The target is a RelE/ParE family toxin of a type II toxin-antitoxin system from the Chryseobacterium group, possibly just one domain of the protein. The binding site spans a helical surface and the strand near the N-terminus.

Target sequence: MFQIEWSVTASKQRAIALEFWIEHNKSQTYSKKIFKESLRFEKLLVKNPFLGQITDFYEVRRVLILKNFSMYYKILNNLILIVAFRDNRRNPNNLEIDK

The binder is an antibody Fv, numbered sequentially along each of its heavy and light chains.

Starting sequences: VH: EVQLQQSGPDLVKPGASVKISCKTSGYISIETTLHWVKQSHGKSLEWIGGIVLFIGYTSYNQKFKDKATMTVDKSSSTGYMELRSLTSEDSAVYYCTRTDRVYGVSGYMSYWGQGTLVTVSS VL: DIQMTQTTSSLSASLGDRVTITCSASQGIGRNLNWYQQKPDGTVKLLIYYTSNLESGVPSRFSGSGSGTDYSLTISNLEPEDIATYYCQQSTIDSATFGGGTKLEIK

Here is the predicted structure of the unmutated complex.
């Protein structure tokens, strides 16, 4: 079956987002929800790897997390590699994807 | 330096509850996770569940979801596990373990506490 | 549910031997396989993570390999301190499962 892996870049991007919203809200509640939803989508992608929308980046798809975050991934044989995690409200024009 | 210090052994009556603590030290990141592992005398290790210390996200082994409740106190860097409705089957050593990285591949348990013996008297 | 099987529950070997302990998964787990050592006093430590990566401070005589569903831990030159029970463990995003353990004894 498909396995999920996160690139170092994507993992750092998610961590930065979680830390920002904890500090901004002075509460872990929203960041816990972000984390939980990212895990839910990982499980959905294992069942349906092509669930995500095709992007302008070659062989990269994305899913939307809580309407405000994008999780970008590639499909490599039996591997789903998460390559970026973006807070759409804070960095709408900058996207860094591990190549 | 990462250390895990668990609460001492407990002798409890059937039907009661017990709450075990695990205090950790060293650098704690958003990804730091405490796990609880059961080992009955002469038996193998069983994963009970894990809790992300910083955000309180929990995952439970389905076998234990009605038996165990994990909580954290981030300010004291302490995790807790409460076992309820105790029976003789709950007599075991309970380990607290720690994972600091979740990126790429999920948790391997880099650090282990000394274990807490729980004995349920008959 | 992913089940982890260590079919050999007890193993005896002589000092200096090359020892291989095996572990199999009920379905493919990729690189998500770890090995732990539990000493007779109950002390547990991580040996190998992600199938083949040696944890810091672990002697180089330990190595891990495998893929798909079949994994092994090898001790290339058995020493007295290697008397222990060895557990494999898989982990996914939000679950973990241990094998039944393999108790290693010196003849």
């Amino acid at each position: 079956m498909f396995q999920i892996e996160w690139s170092v870049t994507a993992s750092k991007q998610r961590a930065i987002a979680l830390e920002f919203w904890i500090e901004h809200n002075k509460s872990q509640t929203y960041s816990k929800k972000i984390f939980k939803e990212s895990l839910r989508f990982e499980k959905l992608l294992v069942k349906n790897p092509f669930l995500g929308q095709i992007t302008d980046f070659y062989e990269v798809r994305r899913v939307l997390i809580l309407k405000n975050f994008s999780m970008y991934y590639k499909i490599l044989n039996n591997l789903i590699l998460i390559v970026a995690f973006r807070d759409n409200r804070r960095n709408p024009n900058n996207l860094e994807i591990d190549k | 330096e990462v250390q895990l210090q668990q609460s001492g052994p407990d002798l409890v009556k059937p039907g009661a509850s017990v709450k075990i603590s695990c205090k950790t030290s060293g650098y704690i990141s958003i990804e730091t996770t405490l796990h609880w592992v059961k080992q009955s005398h002469g038996k193998s290790l069983e994963w009970i569940g894990g809790i992300v210390l910083f955000i309180g996200y929990t995952s439970y082994n389905q076998k234990f979801k009605d038996k165990a409740t994990m909580t954290v106190d981030k300010s004291s860097s302490t995790g807790y596990m409460e076992l309820r409705s105790l029976t003789s089957e709950d007599s075991a050593v309970y380990y607290c373990t720690r994972t600091d990285r979740v990126y790429g591949v999920s948790g391997y348990m880099s650090y282990w506490g000394q274990g807490t013996l729980v004995t349920v008297s008959s | 549910d992913i089940q982890m099987t260590q079919t050999t529950s007890s193993l005896s070997a002589s000092l200096g031997d090359r020892v291989t302990i095996t572990c199999s998964a009920s379905q493919g787990i990729g690189r998500n396989l770890n090995w732990y050592q539990q000493k007779p006093d109950g002390t547990v430590k991580l040996l190998i993570y992600y199938t083949s990566n040696l944890e810091s401070g672990v002697p180089s005589r330990f190595s891990g390999s495998g893929s798909g569903t079949d994994y092994s831990l090898t001790i290339s030159n058995l020493e007295p301190e290697d008397i222990a029970t060895y557990y494999c463990q898989q982990s996914t995003i939000d679950s973990a499962t241990f094998g039944g353990g393999t108790k290693l004894e010196i003849k």

All structures and binding changes here come from computer predictions, not measurements. Each candidate adds mutations to the incumbent, the best design so far. Binder residues are marked heavy or light; unmarked residues belong to the target.

## Candidate 1

Heavy F54 grazes I22 and Q28, and heavy G56 grazes Q28 and K32. Which direction does predicted affinity move with heavy F54G and G56D?

Upward, and both mutations carry forward. Heavy D56 makes a backbone hydrogen bond with K32, and heavy I55 gains contact with S31. Shedding a little-used ring may let the loop settle closer, and an acid suits a lysine neighbor, but the effects are not separated.

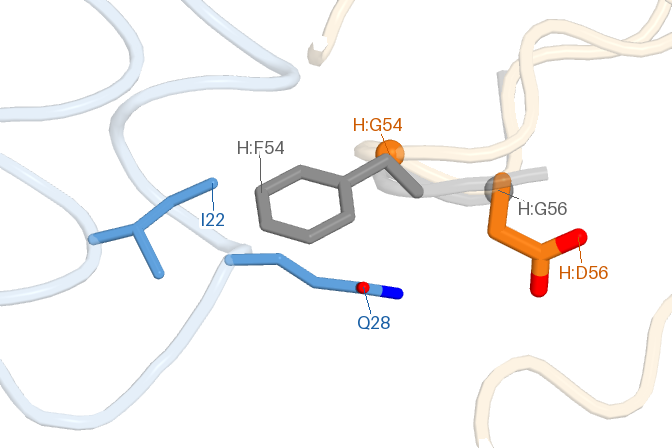
Heavy F54G and G56D near I22 and Q28, with old side chains gray, new ones orange and target residues blue. Here and below, any dashes link polar atoms that lie close in one sampled model; the description keeps to bonds found in a majority of the models.

## Candidate 2

Heavy D56 has its backbone bond with K32, and light N32 hydrogen-bonds to Q3. Do heavy D56Y and light N32Y improve predicted binding?

No, they make it worse. Heavy Y56 rests against Q28, while light Y32 meets Q3 and hydrogen-bonds to E5. However, heavy I55 loses S31 and K32, and heavy K74 loses its bond to Q28. The bulky rings may displace established contacts.

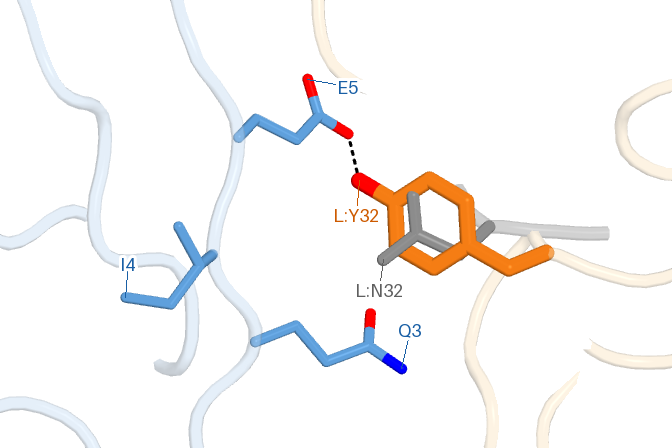
Light N32Y beside Q3, I4 and E5.

## Candidate 3

Heavy I55 nestles against S31, K32 and F35; light I29 only brushes Q3. In what direction, if any, would heavy I55Q and light I29L move modelled binding?

Sharply downward, with no reliable pose. A polar amide probably suits the surface around F35 poorly, though the light mutation could also contribute.

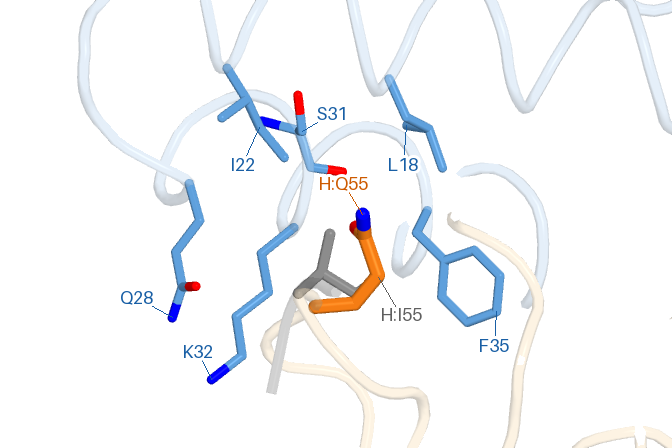
Heavy I55Q near S31, K32 and F35, with the variant overlaid on the earlier design's pose.

## Candidate 4

Heavy T33 has no lasting contact, heavy R101 sits near the like-charged R14, heavy V102 skims S11, and heavy Y103 leans on V8. Do heavy T33A, R101G, V102I and Y103F give better predicted affinity than the incumbent has?

No, far poorer affinity. Heavy G101 makes a backbone bond with S11 and heavy I102 takes over V8, while heavy F103 only skims W6 and S11 and heavy A33 stays uninvolved. These contacts do not explain so large a drop, especially with a likely repulsion removed.

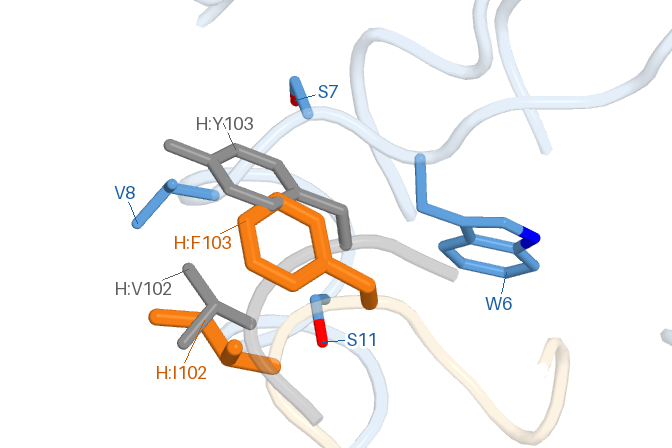
Heavy V102I and Y103F beside W6, S7, V8 and S11.

## Candidate 5

Heavy I55 covers S31, K32 and F35, and heavy Y57 covers F35, K36 and L39. Which way does computed affinity move with heavy I55L and Y57I?

Downward. Heavy L55 keeps the same partners, but heavy I57 touches K32, F35 and K36 without reaching L39, and heavy D56 loses its bond. Shape and reach seem to matter as well as hydrophobicity.

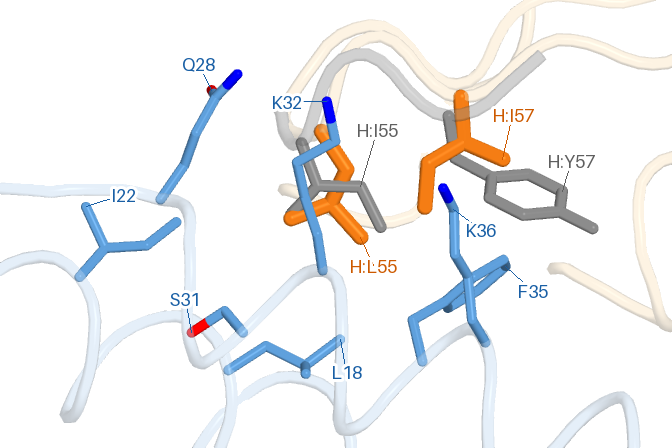
Heavy I55L and Y57I near S31, K32, F35 and K36.

## Candidate 6

Heavy Y57 lies along F35, K36 and L39, while heavy G104 brushes W6 and S11. Do heavy Y57W and G104S improve modelled binding?

No, they weaken it. Heavy W57 keeps those partners and adds K32, while heavy S104 has no stable contact. The larger ring may fit less well, but the contacts show no clear cause.

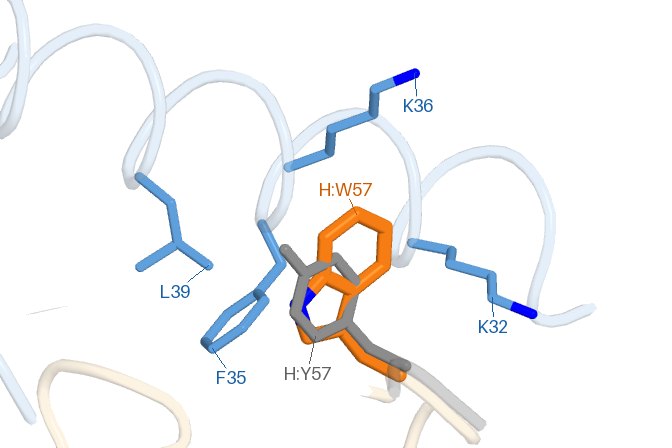
Heavy Y57W beside K32, F35, K36 and L39.

## Candidate 7

Heavy I55 contacts S31, K32 and F35, and heavy V102 skims S11. Light G28 makes a backbone bond with Q3, which light G30 grazes. Where, if anywhere, would heavy I55L and V102S with light G28D and G30D move predicted binding?

Far downward, and the pose becomes uncertain. Heavy L55 still docks in candidate 5, so suspicion falls on the other mutations or the combination. The aspartates may restrict a glycine-rich loop and repel nearby E5.

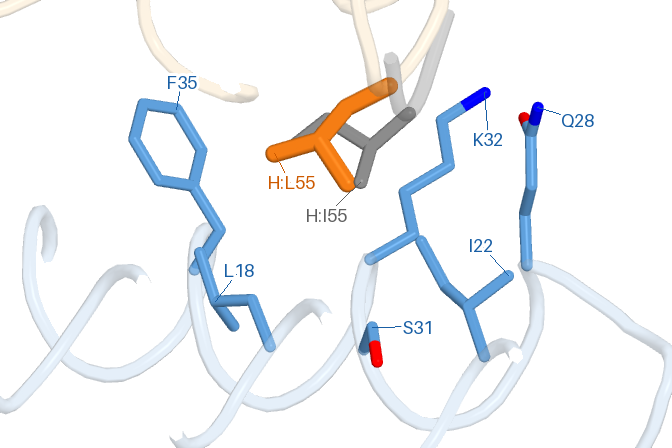
Heavy I55L near S31, K32 and F35.

## Candidate 8

Heavy I55, D56 and Y57 together hold the helix from S31 to L39, and light D94 forms a salt bridge with K43. Do heavy I55N, D56L and Y57L with light D94S give better computed affinity than the incumbent's?

No, much poorer, without a trustworthy pose. Giving up nonpolar packing and a charge pair together is probably too costly, though no single mutation can be blamed.

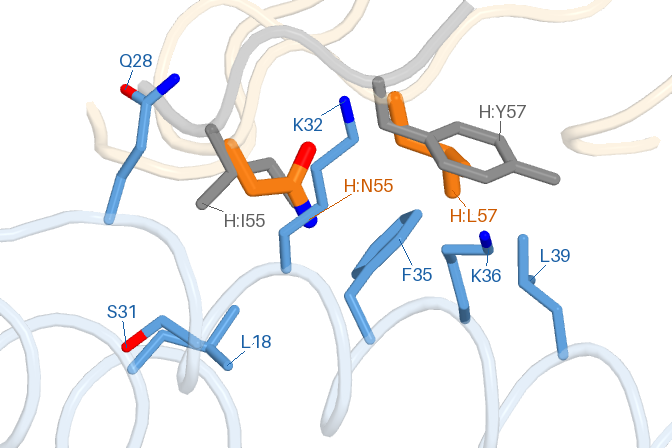
Heavy I55N and Y57L near K32, F35, K36 and L39, with the variant placed on the earlier design's pose.

## Candidate 9

Heavy S106 has no regular partner, and light G28 makes its backbone bond with Q3. Which direction does expected affinity move with heavy S106K and light G28L?

Downward. Heavy K106 only grazes E5, forming no salt bridge. Light L28 keeps the backbone bond, and heavy Y103 and light Y50 gain contacts with S11 and E5, respectively. Light N32 loses its bond to Q3, which may outweigh those gains.

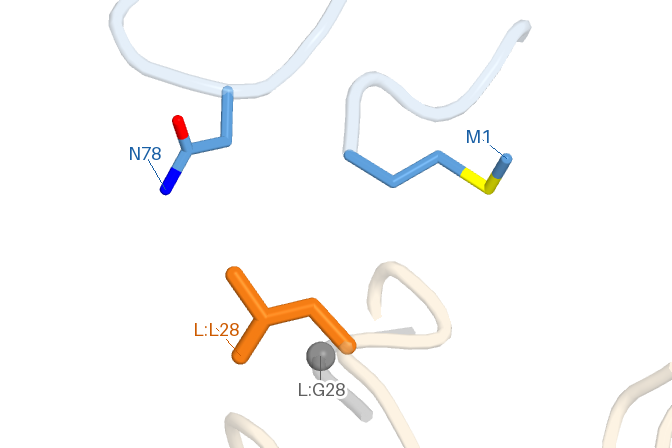
Light G28L with M1 and N78.

## Candidate 10

Heavy G104 brushes W6 and S11, and heavy V105 lightly touches W6, F35 and L39. Do heavy G104S and V105R improve predicted binding?

No, it worsens. Heavy S104 finds no steady partner, heavy R105 skims Q3 and I4 instead, and light N32 loses its Q3 bond. A long, charged side chain probably suits valine's nonpolar surroundings poorly.

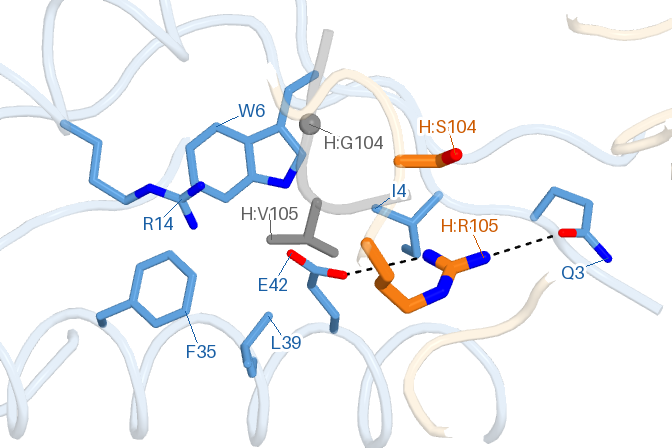
Heavy V105R and G104S near Q3, I4, W6, F35 and L39.

## Candidate 11

Heavy Y103 leans on V8, heavy G104 brushes W6 and S11, light I29 grazes Q3, and light S95 has no lasting contact. In what direction, if any, would heavy Y103A and G104S with light I29V and S95T move modelled binding?

Upward, and all four mutations join the incumbent. Heavy A103 sits against W6 and makes a backbone bond with R14, while heavy S104 skims R14 and F35. The light positions' contacts are unchanged. Removing the ring may let the loop approach more closely. Heavy G104S also appears in two weaker candidates, so any benefit from it likely depends on context.

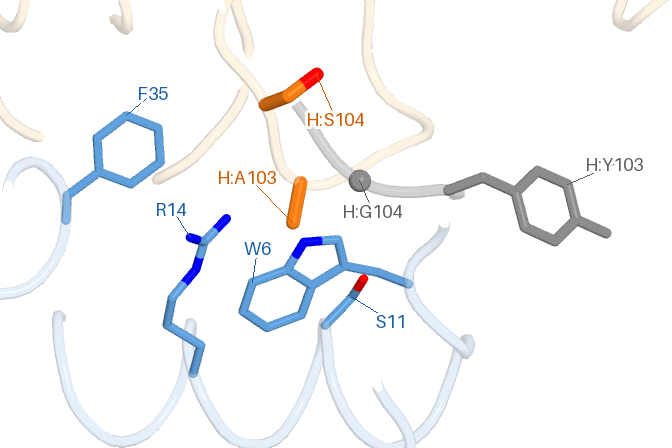
Heavy Y103A and G104S near W6, S11, R14 and F35, with the old binder overlaid on the new pose.

## Candidate 12

Heavy I30 rests against A15, L18, E19 and I22, and light N32 bonds to Q3. Do heavy I30G and light N32G give better predicted affinity than the incumbent has?

No, poorer affinity. Heavy G30 makes a backbone bond with E19, and heavy Y27 also bonds there, but light G32 loses touch and light I93 loses L39. The new bonds apparently cannot replace the hydrophobic cover and the Q3 bond.

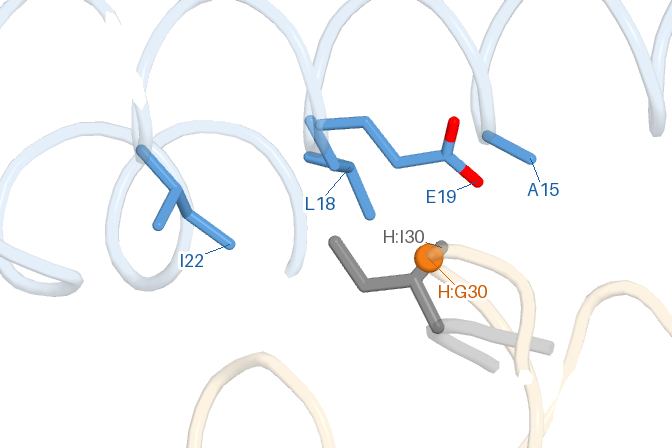
Heavy I30G beside A15, L18, E19 and I22.

## Candidate 13

Heavy I30 covers the A15 to I22 patch, and heavy E31 pairs with R14 and touches L18. Light N32 bonds to Q3, and light D94 pairs with K43. Which way does computed affinity move with heavy I30H and E31Y plus light N32V and D94E?

Steeply downward, with no dependable pose. Tyrosine cannot keep the salt bridge, valine cannot make asparagine's side-chain bond, and histidine is more polar than isoleucine. Any of these may contribute.

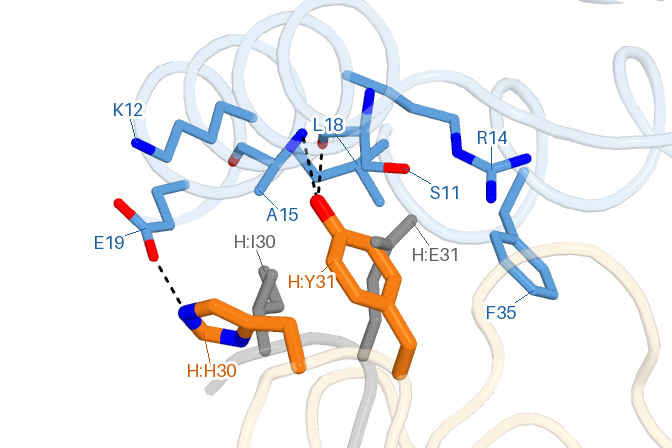
Heavy I30H and E31Y near R14, A15, L18 and E19.

## Candidate 14

Heavy D56 makes its backbone bond with K32, and light V29 grazes Q3. Do the reversions heavy D56G and light V29I improve predicted binding?

No, they are roughly neutral, and the incumbent stays. Light I29 still grazes Q3. Heavy G56 only skims Q28 and K32, but heavy I55 gains a backbone bond with Q28, perhaps offsetting lost contacts with S31, R14 and F35. Neither replaced residue seems essential, which hints that heavy F54G matters more in candidate 1.

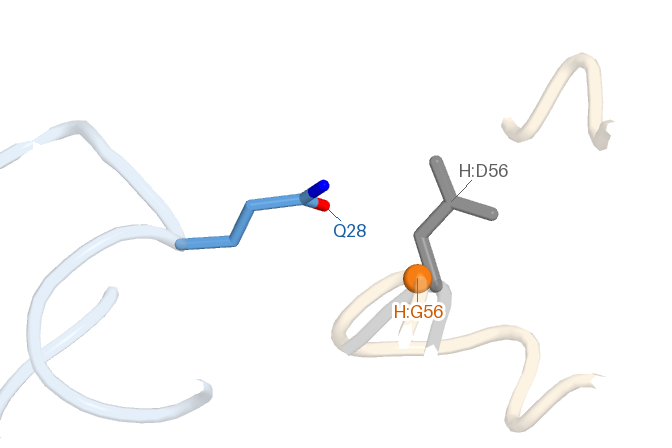
Heavy D56G beside Q28.

## Candidate 15

Heavy I28 has no stable contact, heavy G54 grazes I22 and Q28, heavy D56 bonds with K32, and light N32 bonds to Q3. Where, if anywhere, would heavy I28T, G54F and D56G with light N32Q move modelled binding?

Downward. Heavy T28 stays uninvolved, heavy F54 and G56 make only glancing contact, and light Q32 bonds to the I4 backbone instead. Since heavy D56G is tolerated in candidate 14, the restored ring or the longer amide is the likelier cause.

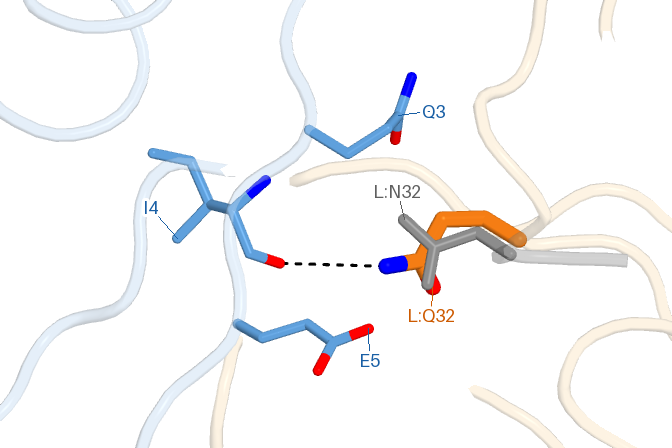
Light N32Q beside Q3, I4 and E5.

## Candidate 16

Light V29 grazes Q3, and light I93 fits among I4, L39, E42 and K43. Do light V29L and I93N give better expected affinity than the incumbent has?

No, far poorer affinity. Light L29 still grazes Q3, but light N93 loses steady contact and light N32 loses its bond. Asparagine probably cannot replace a hydrophobic anchor. Leucine at light 29 also accompanies the large drop in candidate 3, so it may share the blame.

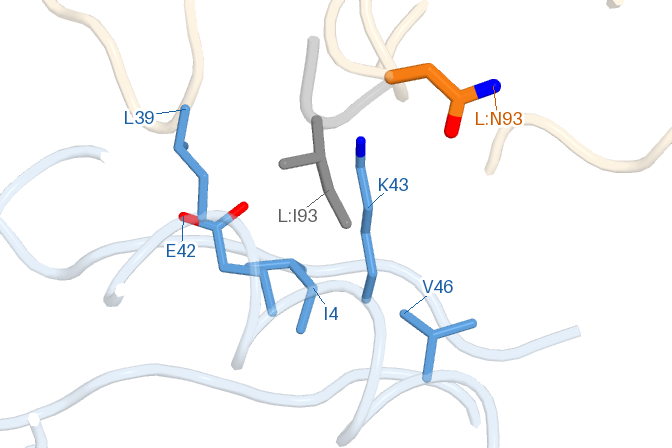
Light I93N with I4, L39, E42, K43 and V46.

## What the predictions favor

Candidate 11 is the best design, carrying heavy F54G, G56D, Y103A and G104S with light I29V and S95T. It is predicted to bind far better than the start, with moderate confidence in its interface.

Final sequences: VH: EVQLQQSGPDLVKPGASVKISCKTSGYISIETTLHWVKQSHGKSLEWIGGIVLGIDYTSYNQKFKDKATMTVDKSSSTGYMELRSLTSEDSAVYYCTRTDRVASVSGYMSYWGQGTLVTVSS VL: DIQMTQTTSSLSASLGDRVTITCSASQGVGRNLNWYQQKPDGTVKLLIYYTSNLESGVPSRFSGSGSGTDYSLTISNLEPEDIATYYCQQSTIDTATFGGGTKLEIK

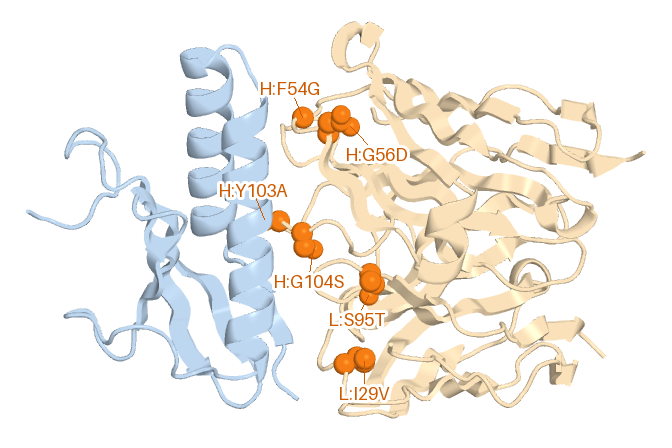
The final complex, with the target pale blue, the binder pale orange and side chains that differ from the start as orange spheres.

Every candidate combines mutations, so preferences at single positions are inferences. The predictions favor isoleucine at heavy 30 against A15, L18 and I22, at heavy 55 against F35, and at light 93 against I4 and L39. Tyrosine at heavy 57 spans K32 to L39, and valines at heavy 52 and 105 add cover on F35.

Around this nonpolar core, they favor complementary charges: heavy E31 with R14, light R31 with E5, and light D94 with K43. Q3 is best served by light N32 and the backbone of light G28. Small residues appear to suit heavy 54 and 103, while heavy 56 tolerates aspartate or glycine.

The predictions argue against polar or glycine replacements for the hydrophobic anchors, bulky or acidic additions to light CDR1, and long basic side chains at heavy 105 and 106.